The target was a bacterial HIT domain-containing protein, with this sequence: MSFSLHPTLKKDCIELGQLELCRVLLMNDSQFPWLILVPKRENITEIHQLSTTDQQQLIRESSFIAEKLAGLFQADKMNIAALGNMVPQLHIHHVVRYKTDKA

The starting binder was a nanobody of 121 residues: EVQLVESGGGLVQPGGSLRLSCAASGFSLERNNAIGWVRRAPGKGEELVAYIIKILRITDYADSVKGRFTISADISKNTAYLQMNSLRVEDTAVYYCAKILSVTDLDVDHWGQGTLVTVSS

Predicted complex (target, then binder):
């Protein structure tokens, strides 16, 4: 069975492309840099359900994206999280943050 | 409420240039929005010609227009531009400004009215 992106992610995001493991999405109409990585694996809702190899690859791709965003936007911090209870498909947020941001 | 208003189409000879404009309202190019042009030639499907996400400094082009077309945006005017140089007969099409949801599968949220570009000797 081939991988498919959850309908809510397709609706709420702009699909920019892919890396070896992950699809790369941008949160549509957001005011700040907000990318989302989605591992191209069927029936995965949590990081621990990925194979060890895929867990390692996910971290490599997440670190790559974080480094590029932090450099491009001169981030004070990168917030990286697998958040949300409404979309079960595993997706990892990458958000640029500054000391002047509200929580 | 989303409106995309194109201008700048017309008749031009091969090798010539045109500049298309797309004034956007109902959303801001300063936010994370993808805007670009999709063209439709007679008897052919839709082709994503170029898109820009200005705040992320992202631009990309169809292989058929790379090196000849340049997309840009002016945030203060909320307007995107497509500079088309070295035009060919094959570029003849209706060019639609588009607010884009997927660049890989070409999924468009909102279409402009279209502007005709005719390249003919």
């Amino acid at each position: 069975m081939s991988f498919s992106l959850h309908p809510t992610l397709k609706k709420d995001c702009i699909e920019l492309g892919q890396l070896e493991l992950c699809r790369v999405l941008l949160m549509n109409d957001s005011q700040f840099p907000w990318l989302i990585l989605v591992p191209k694996r069927e029936n995965i809702t949590e990081i621990h359900q990925l194979s060890t190899t895929d867990q390692q690859q996910l971290i490599r791709e997440s670190s790559f994206i974080a480094e590029k965003l932090a450099g491009l936007f001169q981030a004070d911090k990168m917030n990286i999280a697998a958040l949300g209870n409404m979309v079960p498909q595993l997706h990892i947020h990458h958000v640029v943050r500054y000391k002047t941001d509200k929580a | 409420e989303v409106q995309l208003v194109e201008s700048g189409g017309g008749l031009v000879q091969p090798g010539g240039s045109l500049r298309l404009s797309c004034a956007a309202s109902g959303f801001s190019l300063e936010r994370n929005n993808a805007i670009g042009w999709v063209r439709r030639a007679p008897g052919k499907g839709e082709e994503l010609v170029a898109y820009i996400i200005k705040i992320l400094r992202i631009t990309d082009y169809a292989d058929s227009v790379k090196g000849r077309f340049t997309i840009s945006a002016d945030i203060s005017k909320n307007t995107a531009y497509l500079q088309m140089n070295s035009l060919r007969v094959e570029d003849t099409a209706v060019y639609y400004c588009a607010k884009i949801l997927s660049v890989t599968d070409l999924d468009v949220d909102h279409w402009g009215q279209g502007t005709l570009v005719t390249v003919s000797s």

Let's begin with the site. The nanobody's CDR1 met a target loop running from Asn28 to Phe32, with the acidic Asp29 at its heart. CDR2 lay against a hydrophobic patch that included target Leu26, Leu72 and Phe73, while CDR3 paired backbone to backbone with a target strand at Glu15.

Residues are numbered sequentially along each chain, and every edit was to the binder. All the structures were modeled, and the outcomes are predictions from those models, not measurements.

## Variant 1: N32Y+N33K

With N32Y+N33K, predicted affinity was far lower than for the starting design, which remained the current lead. Binder Asn32 had hydrogen-bonded to target Asp29, Ser30 and Phe32, and binder Asn33 to Asp29. The variant could not be placed reliably, so crowding by the larger side chains is only a guess.

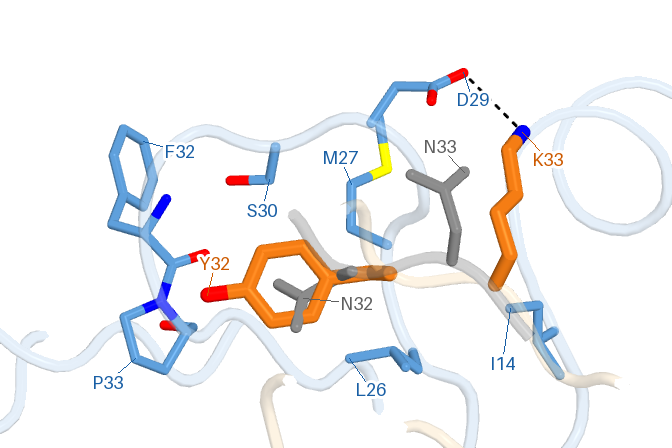
N32Y+N33K is shown with old side chains in gray, new ones in orange, and target residues including Asp29, Ser30 and Phe32 in blue. In every panel, a dashed line is a polar contact in that particular model; the description keeps to bonds found in a majority of the models.

## Variant 2: R31G+N33H

Swapping in R31G+N33H gave a much weaker predicted binder. Binder Arg31 had formed a salt bridge with target Asp29, which glycine cannot do. No dependable pose emerged, and this pair alone could not tell us which edit mattered.

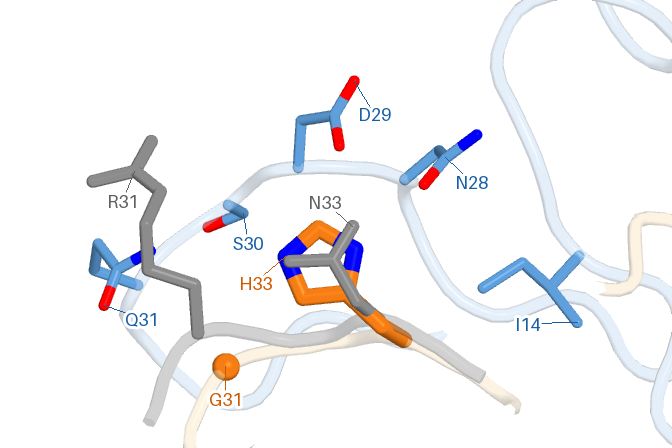
R31G+N33H is shown beside target Asp29, Ser30 and Gln31.

## Variant 3: N33R+L101Q

The N33R+L101Q variant was predicted to bind far more weakly than the current lead. It altered two contact points, binder Asn33 at target Asp29 and binder Leu101 at the backbone of target Glu15. Again, the model was too uncertain to show new contacts.

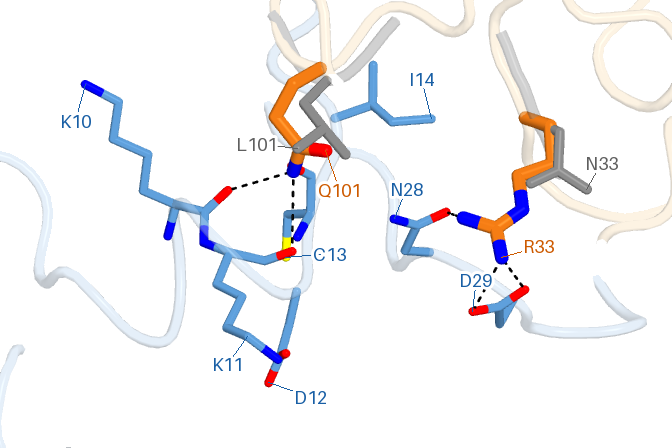
N33R+L101Q is shown with target Cys13, Ile14 and Asp29.

## Variant 4: D109E

Once the binder acquired D109E, the modeled complex was more stable, and the edit was carried forward. In CDR3, Asp109 had made no lasting contact, whereas Glu109 hydrogen-bonded to target Asn28. The extra methylene probably gave the same charge the reach it needed.

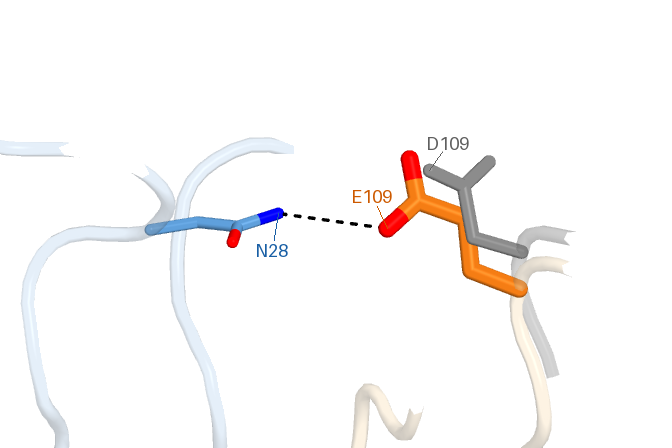
D109E is shown beside target Asn28.

## Variant 5: R31S

Following R31S, the complex was predicted to be less stable. Binder Arg31 had lain along target Asp29, Ser30 and Gln31, with a salt bridge to Asp29; serine merely rested against Asp29. Binder Lys99 picked up a salt bridge to that aspartate, but apparently this and other rearrangements could not replace arginine's length and charge.

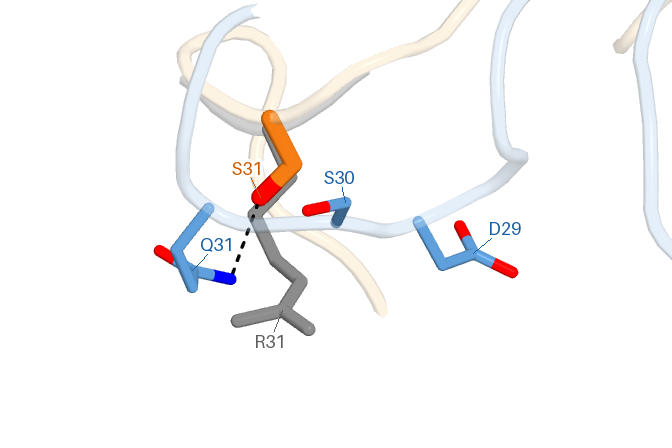
R31S is shown with target Asp29, Ser30 and Gln31.

## Variant 6: L56V+R57Y

With L56V+R57Y, predicted affinity was similar, and the current lead stayed. In CDR2, the shorter Val56 lost target Leu26, while Tyr57 gave up a backbone hydrogen bond to target Leu72 but added packing against Phe73. CDR3 gained a hydrogen bond to target Glu15 and lost the one from binder Glu109 to target Asn28. The trades may have canceled.

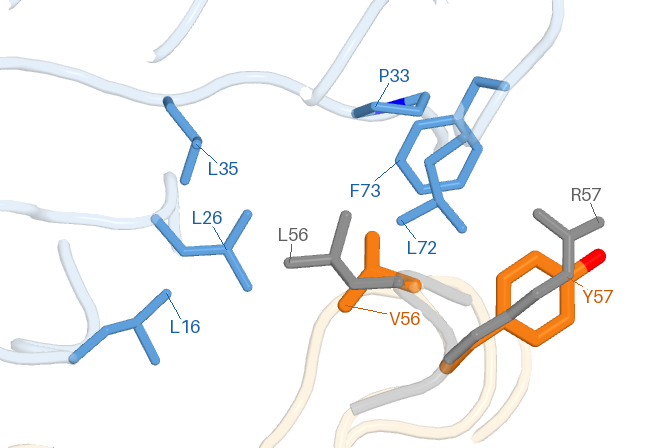
L56V+R57Y is shown with target Leu26, Leu72 and Phe73.

## Variant 7: N32P

Swapping in N32P gave a stronger predicted binder, which became the current lead. Binder Pro32 kept the packing against target Leu26 and the backbone bond to Asp29, though it lost the hydrogen bonds to Ser30 and Phe32. Binder Ile55 also gained contact with target Phe73. Proline restricts the backbone, so it may have held CDR1 in a suitable shape.

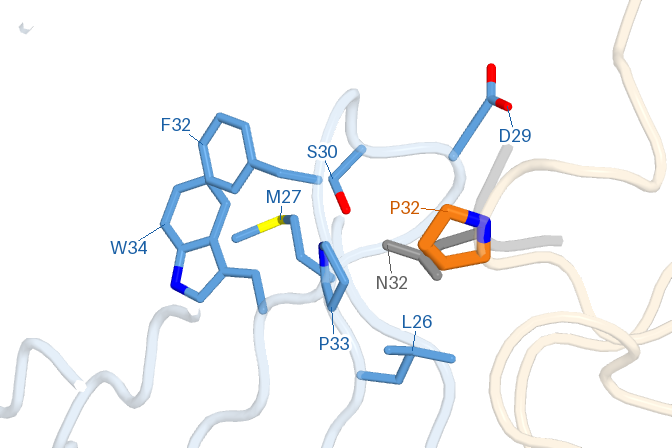
N32P is shown with target Leu26, Asp29, Ser30 and Phe32.

## Variant 8: N33H

The N33H variant was predicted to bind far more weakly than the current lead. Binder Asn33 had packed against and hydrogen-bonded to target Asp29; histidine left no trustworthy pose. Here we saw position 33 changed alone, and the result suggested little room for a ring.

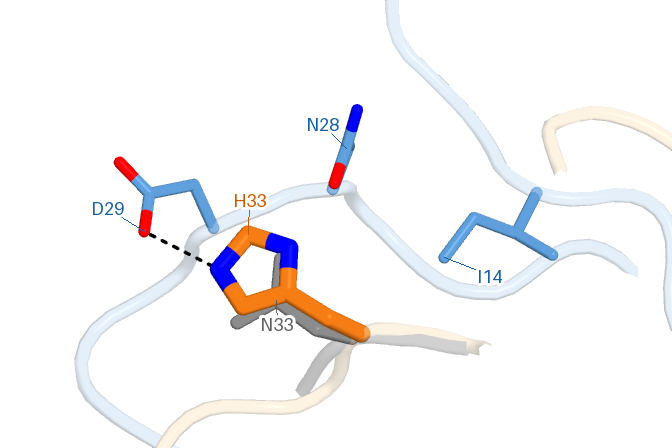
N33H is shown with target Ile14, Asn28 and Asp29.

## Variant 9: F27P

When the binder acquired F27P, the modeled complex was far less stable. Binder Phe27 had only grazed target Asp29, and proline made no persistent contact, so the contacts explain little. Perhaps phenylalanine supported CDR1 from within.

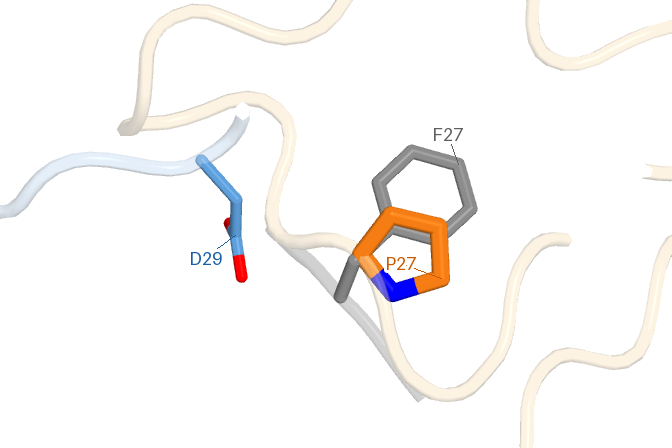
F27P is shown near target Asp29.

## Variant 10: I55L+L101N

Following I55L+L101N, the predicted stability of the complex fell sharply. Binder Ile55 had touched target Phe73, and binder Leu101 had paired with the backbone of target Glu15. With two edits and no reliable pose, we cannot assign the blame.

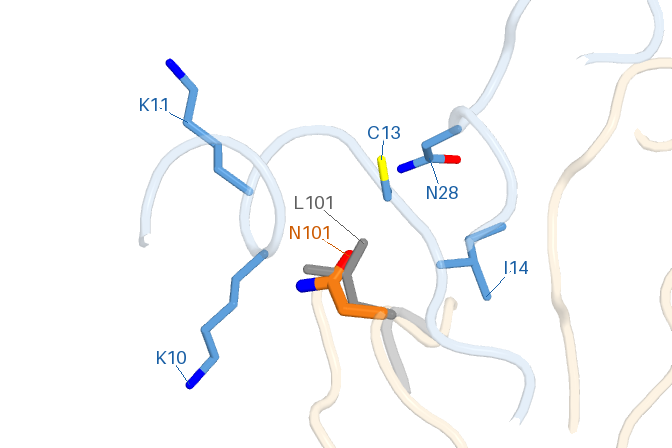
L101N is shown with target Lys10, Cys13 and Ile14.

## Variant 11: F27H

With F27H, predicted affinity was far lower. Binder His27 gained packing and a hydrogen bond with target Asp29, while binder Asn33 lost both. A new bond was no guarantee of progress, and the result again fit a structural role for the phenylalanine.

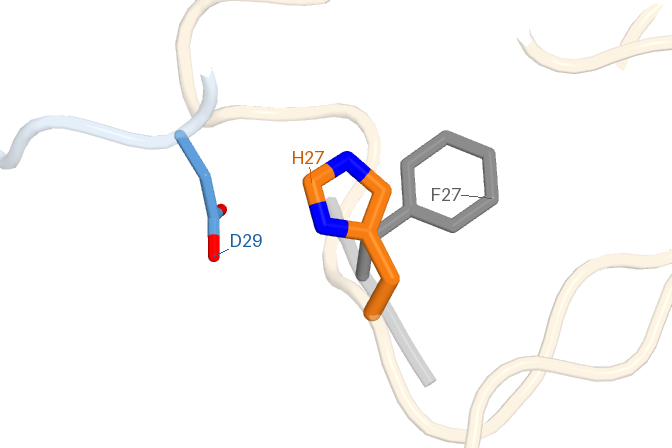
F27H is shown beside target Asp29.

## Variant 12: K99R

Swapping in K99R gave a weaker predicted binder. In CDR3, Lys99 had hydrogen-bonded to target Asn28, but arginine only brushed Asn28 and Asp29. The charge was unchanged, so the geometry of the side chain probably mattered.

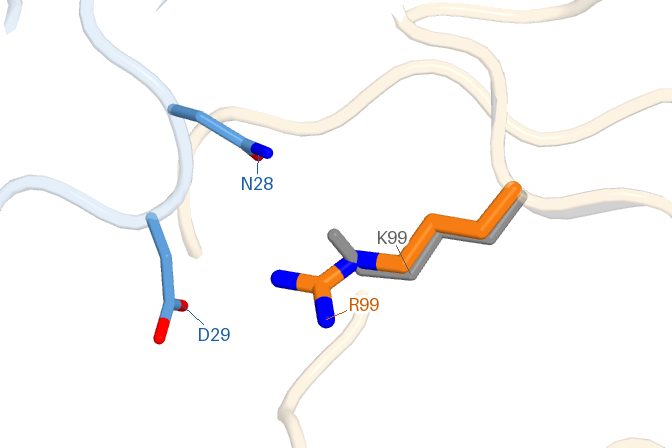
K99R is shown with target Asn28 and Asp29.

## Variant 13: N33Q

The N33Q variant was predicted to bind more weakly than the current lead. Binder Gln33 kept the hydrogen bond and packing with target Asp29, so the contacts do not explain the loss. As with the other replacements here, size may have been the trouble.

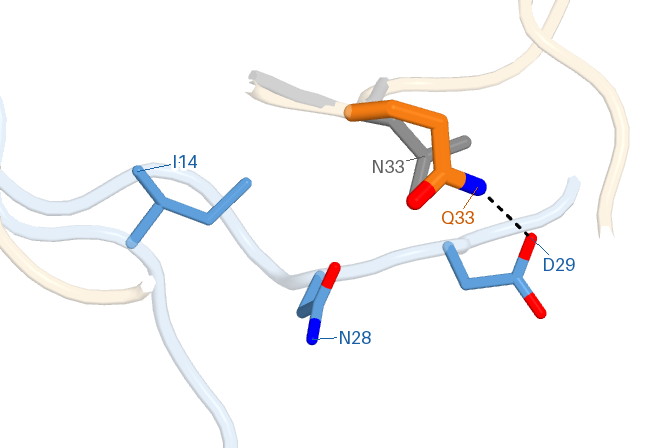
N33Q is shown with target Ile14, Asn28 and Asp29.

## Variant 14: S28H

When the binder acquired S28H, the modeled complex was about as stable as before, and the edit was not kept. Both serine and histidine at this CDR1 position only skimmed target Asp29, consistent with a place at the interface's edge.

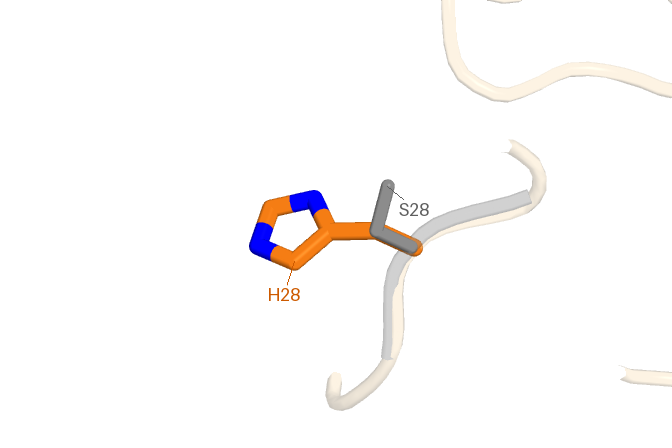
S28H is shown with no target residue close enough to draw.

## Variant 15: I53V+T104I

Following I53V+T104I, the complex was predicted to be more stable, and both edits joined the current lead. Binder position 53 stayed in marginal contact with target Leu16 and Leu26. In CDR3, Ile104 settled against target Glu15 and Gly17, which threonine had scarcely reached. Binder Pro32 also gained packing on the target loop, while binder Asn33 lost its contacts there. Closer packing along the strand is a plausible explanation, but neither edit was tried alone.

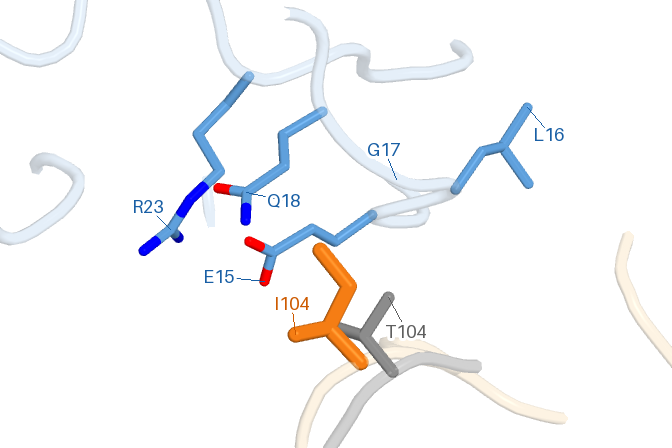
T104I is shown with target Glu15, Leu16 and Gly17.

## Variant 16: I104F

With I104F, predicted affinity was lower. The binder's new ring lay against target Gln18 and Arg23 instead of Glu15 and Gly17. It may have been too large for the spot isoleucine occupied.

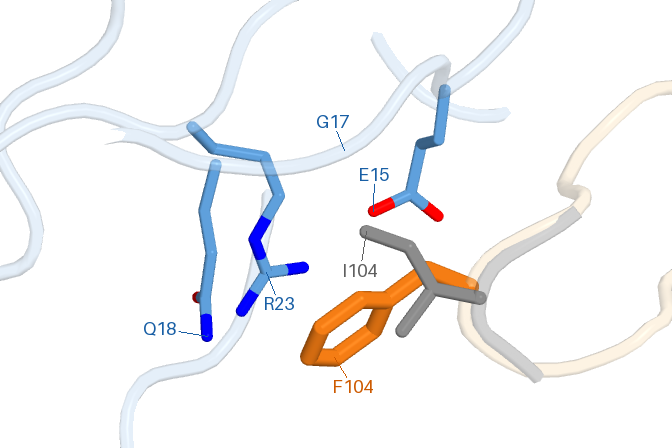
I104F is shown with target Glu15, Gly17, Gln18 and Arg23.

## Variant 17: A34V

Swapping in A34V gave a weaker predicted binder. In CDR1, Ala34 had hardly touched target Ile14, and valine pressed against it. That added contact does not explain a loss, though the branched side chain may have crowded its surroundings.

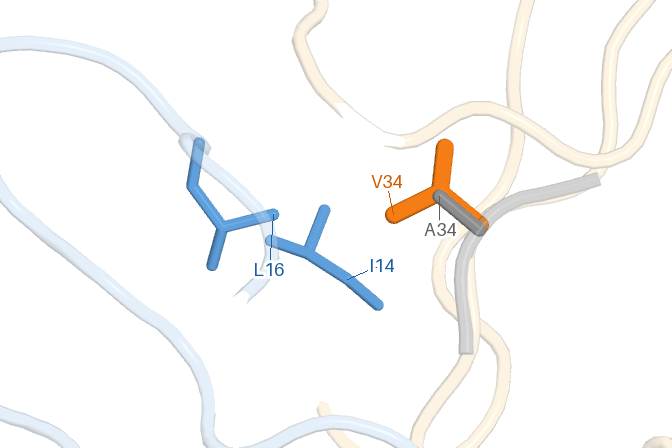
A34V is shown with target Ile14 and Leu16.

## Variant 18: P32H+I104W

The P32H+I104W variant was predicted to bind far more weakly than the current lead. Binder His32 reached target Phe32 and Pro33, and binder Asp105 gained a salt bridge with target Lys10. But binder Trp104, like phenylalanine before it, shifted to target Gln18 and Arg23. That shift, the loss of proline's rigidity, or both may have outweighed the gains.

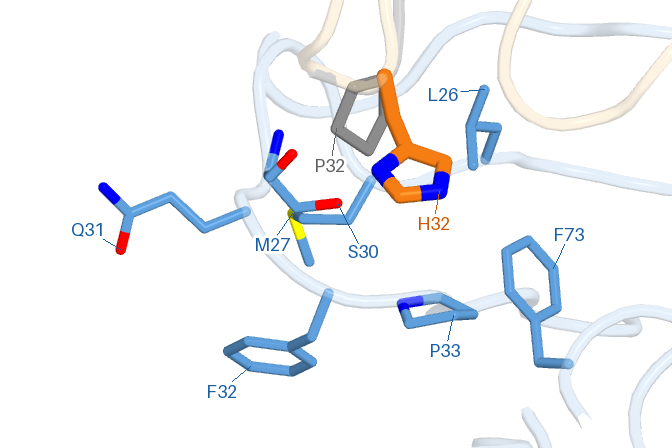
P32H is shown with target Leu26, Ser30, Phe32 and Pro33.

## Variant 19: L101F

When the binder acquired L101F, the modeled complex was less stable. Backbone pairing between this CDR3 position and target Glu15 survived, so the contacts offer no explanation. Leucine may simply have fit the space better.

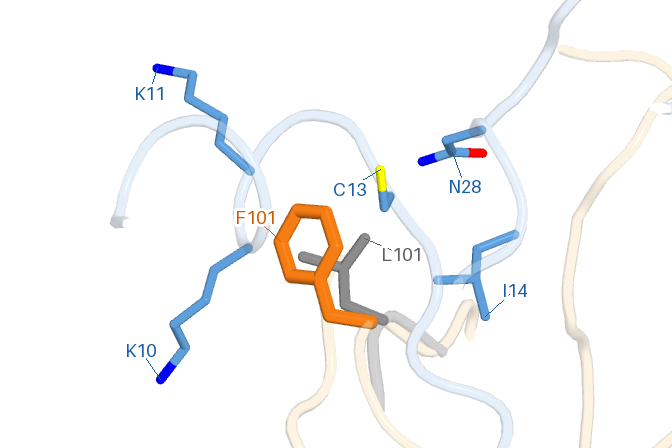
L101F is shown with target Lys10, Cys13 and Ile14.

## What the predictions favor

The best design carried N32P+I53V+T104I+D109E. Its interface was modeled with confidence, and it was predicted to bind far better than the start.

Here is its sequence: EVQLVESGGGLVQPGGSLRLSCAASGFSLERPNAIGWVRRAPGKGEELVAYIVKILRITDYADSVKGRFTISADISKNTAYLQMNSLRVEDTAVYYCAKILSVIDLDVEHWGQGTLVTVSS

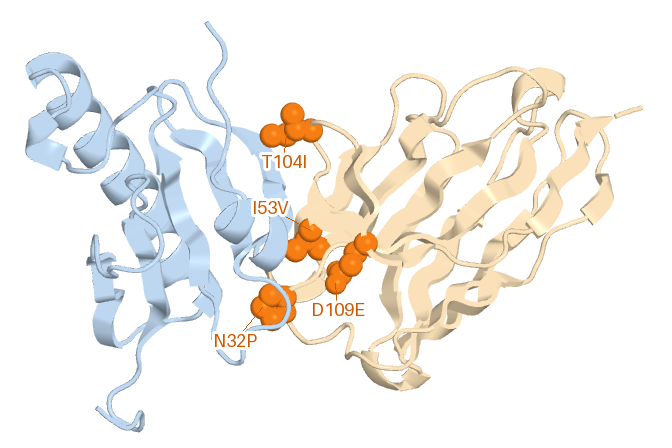
The final complex is shown with the target in pale blue, the binder in pale orange, and side chains that differ from the start as orange spheres.

So what did this target want? At its loop around Asp29, the predictions favored a long, positive side chain at binder position 31 and a rigid proline at 32. Target Asn28 was best served by binder Lys99 and Glu109, each with the reach and shape to hydrogen-bond to it.

Along the target strand, the favored binder paired its backbone with Glu15 through Leu101 and Val103, added a hydrogen bond from Ser102, and placed a branched aliphatic side chain at 104. Binder Ile55, Leu56 and Arg57 covered the hydrophobic patch, with some latitude at 56 and 57.

The predictions argued against enlarging binder Asn33 or Ala34, replacing Phe27, shortening Arg31, or putting aromatic rings at 101 or 104. Extra contacts alone were a poor guide; what seemed to count was a side chain that fit its space and preserved the shape of its loop.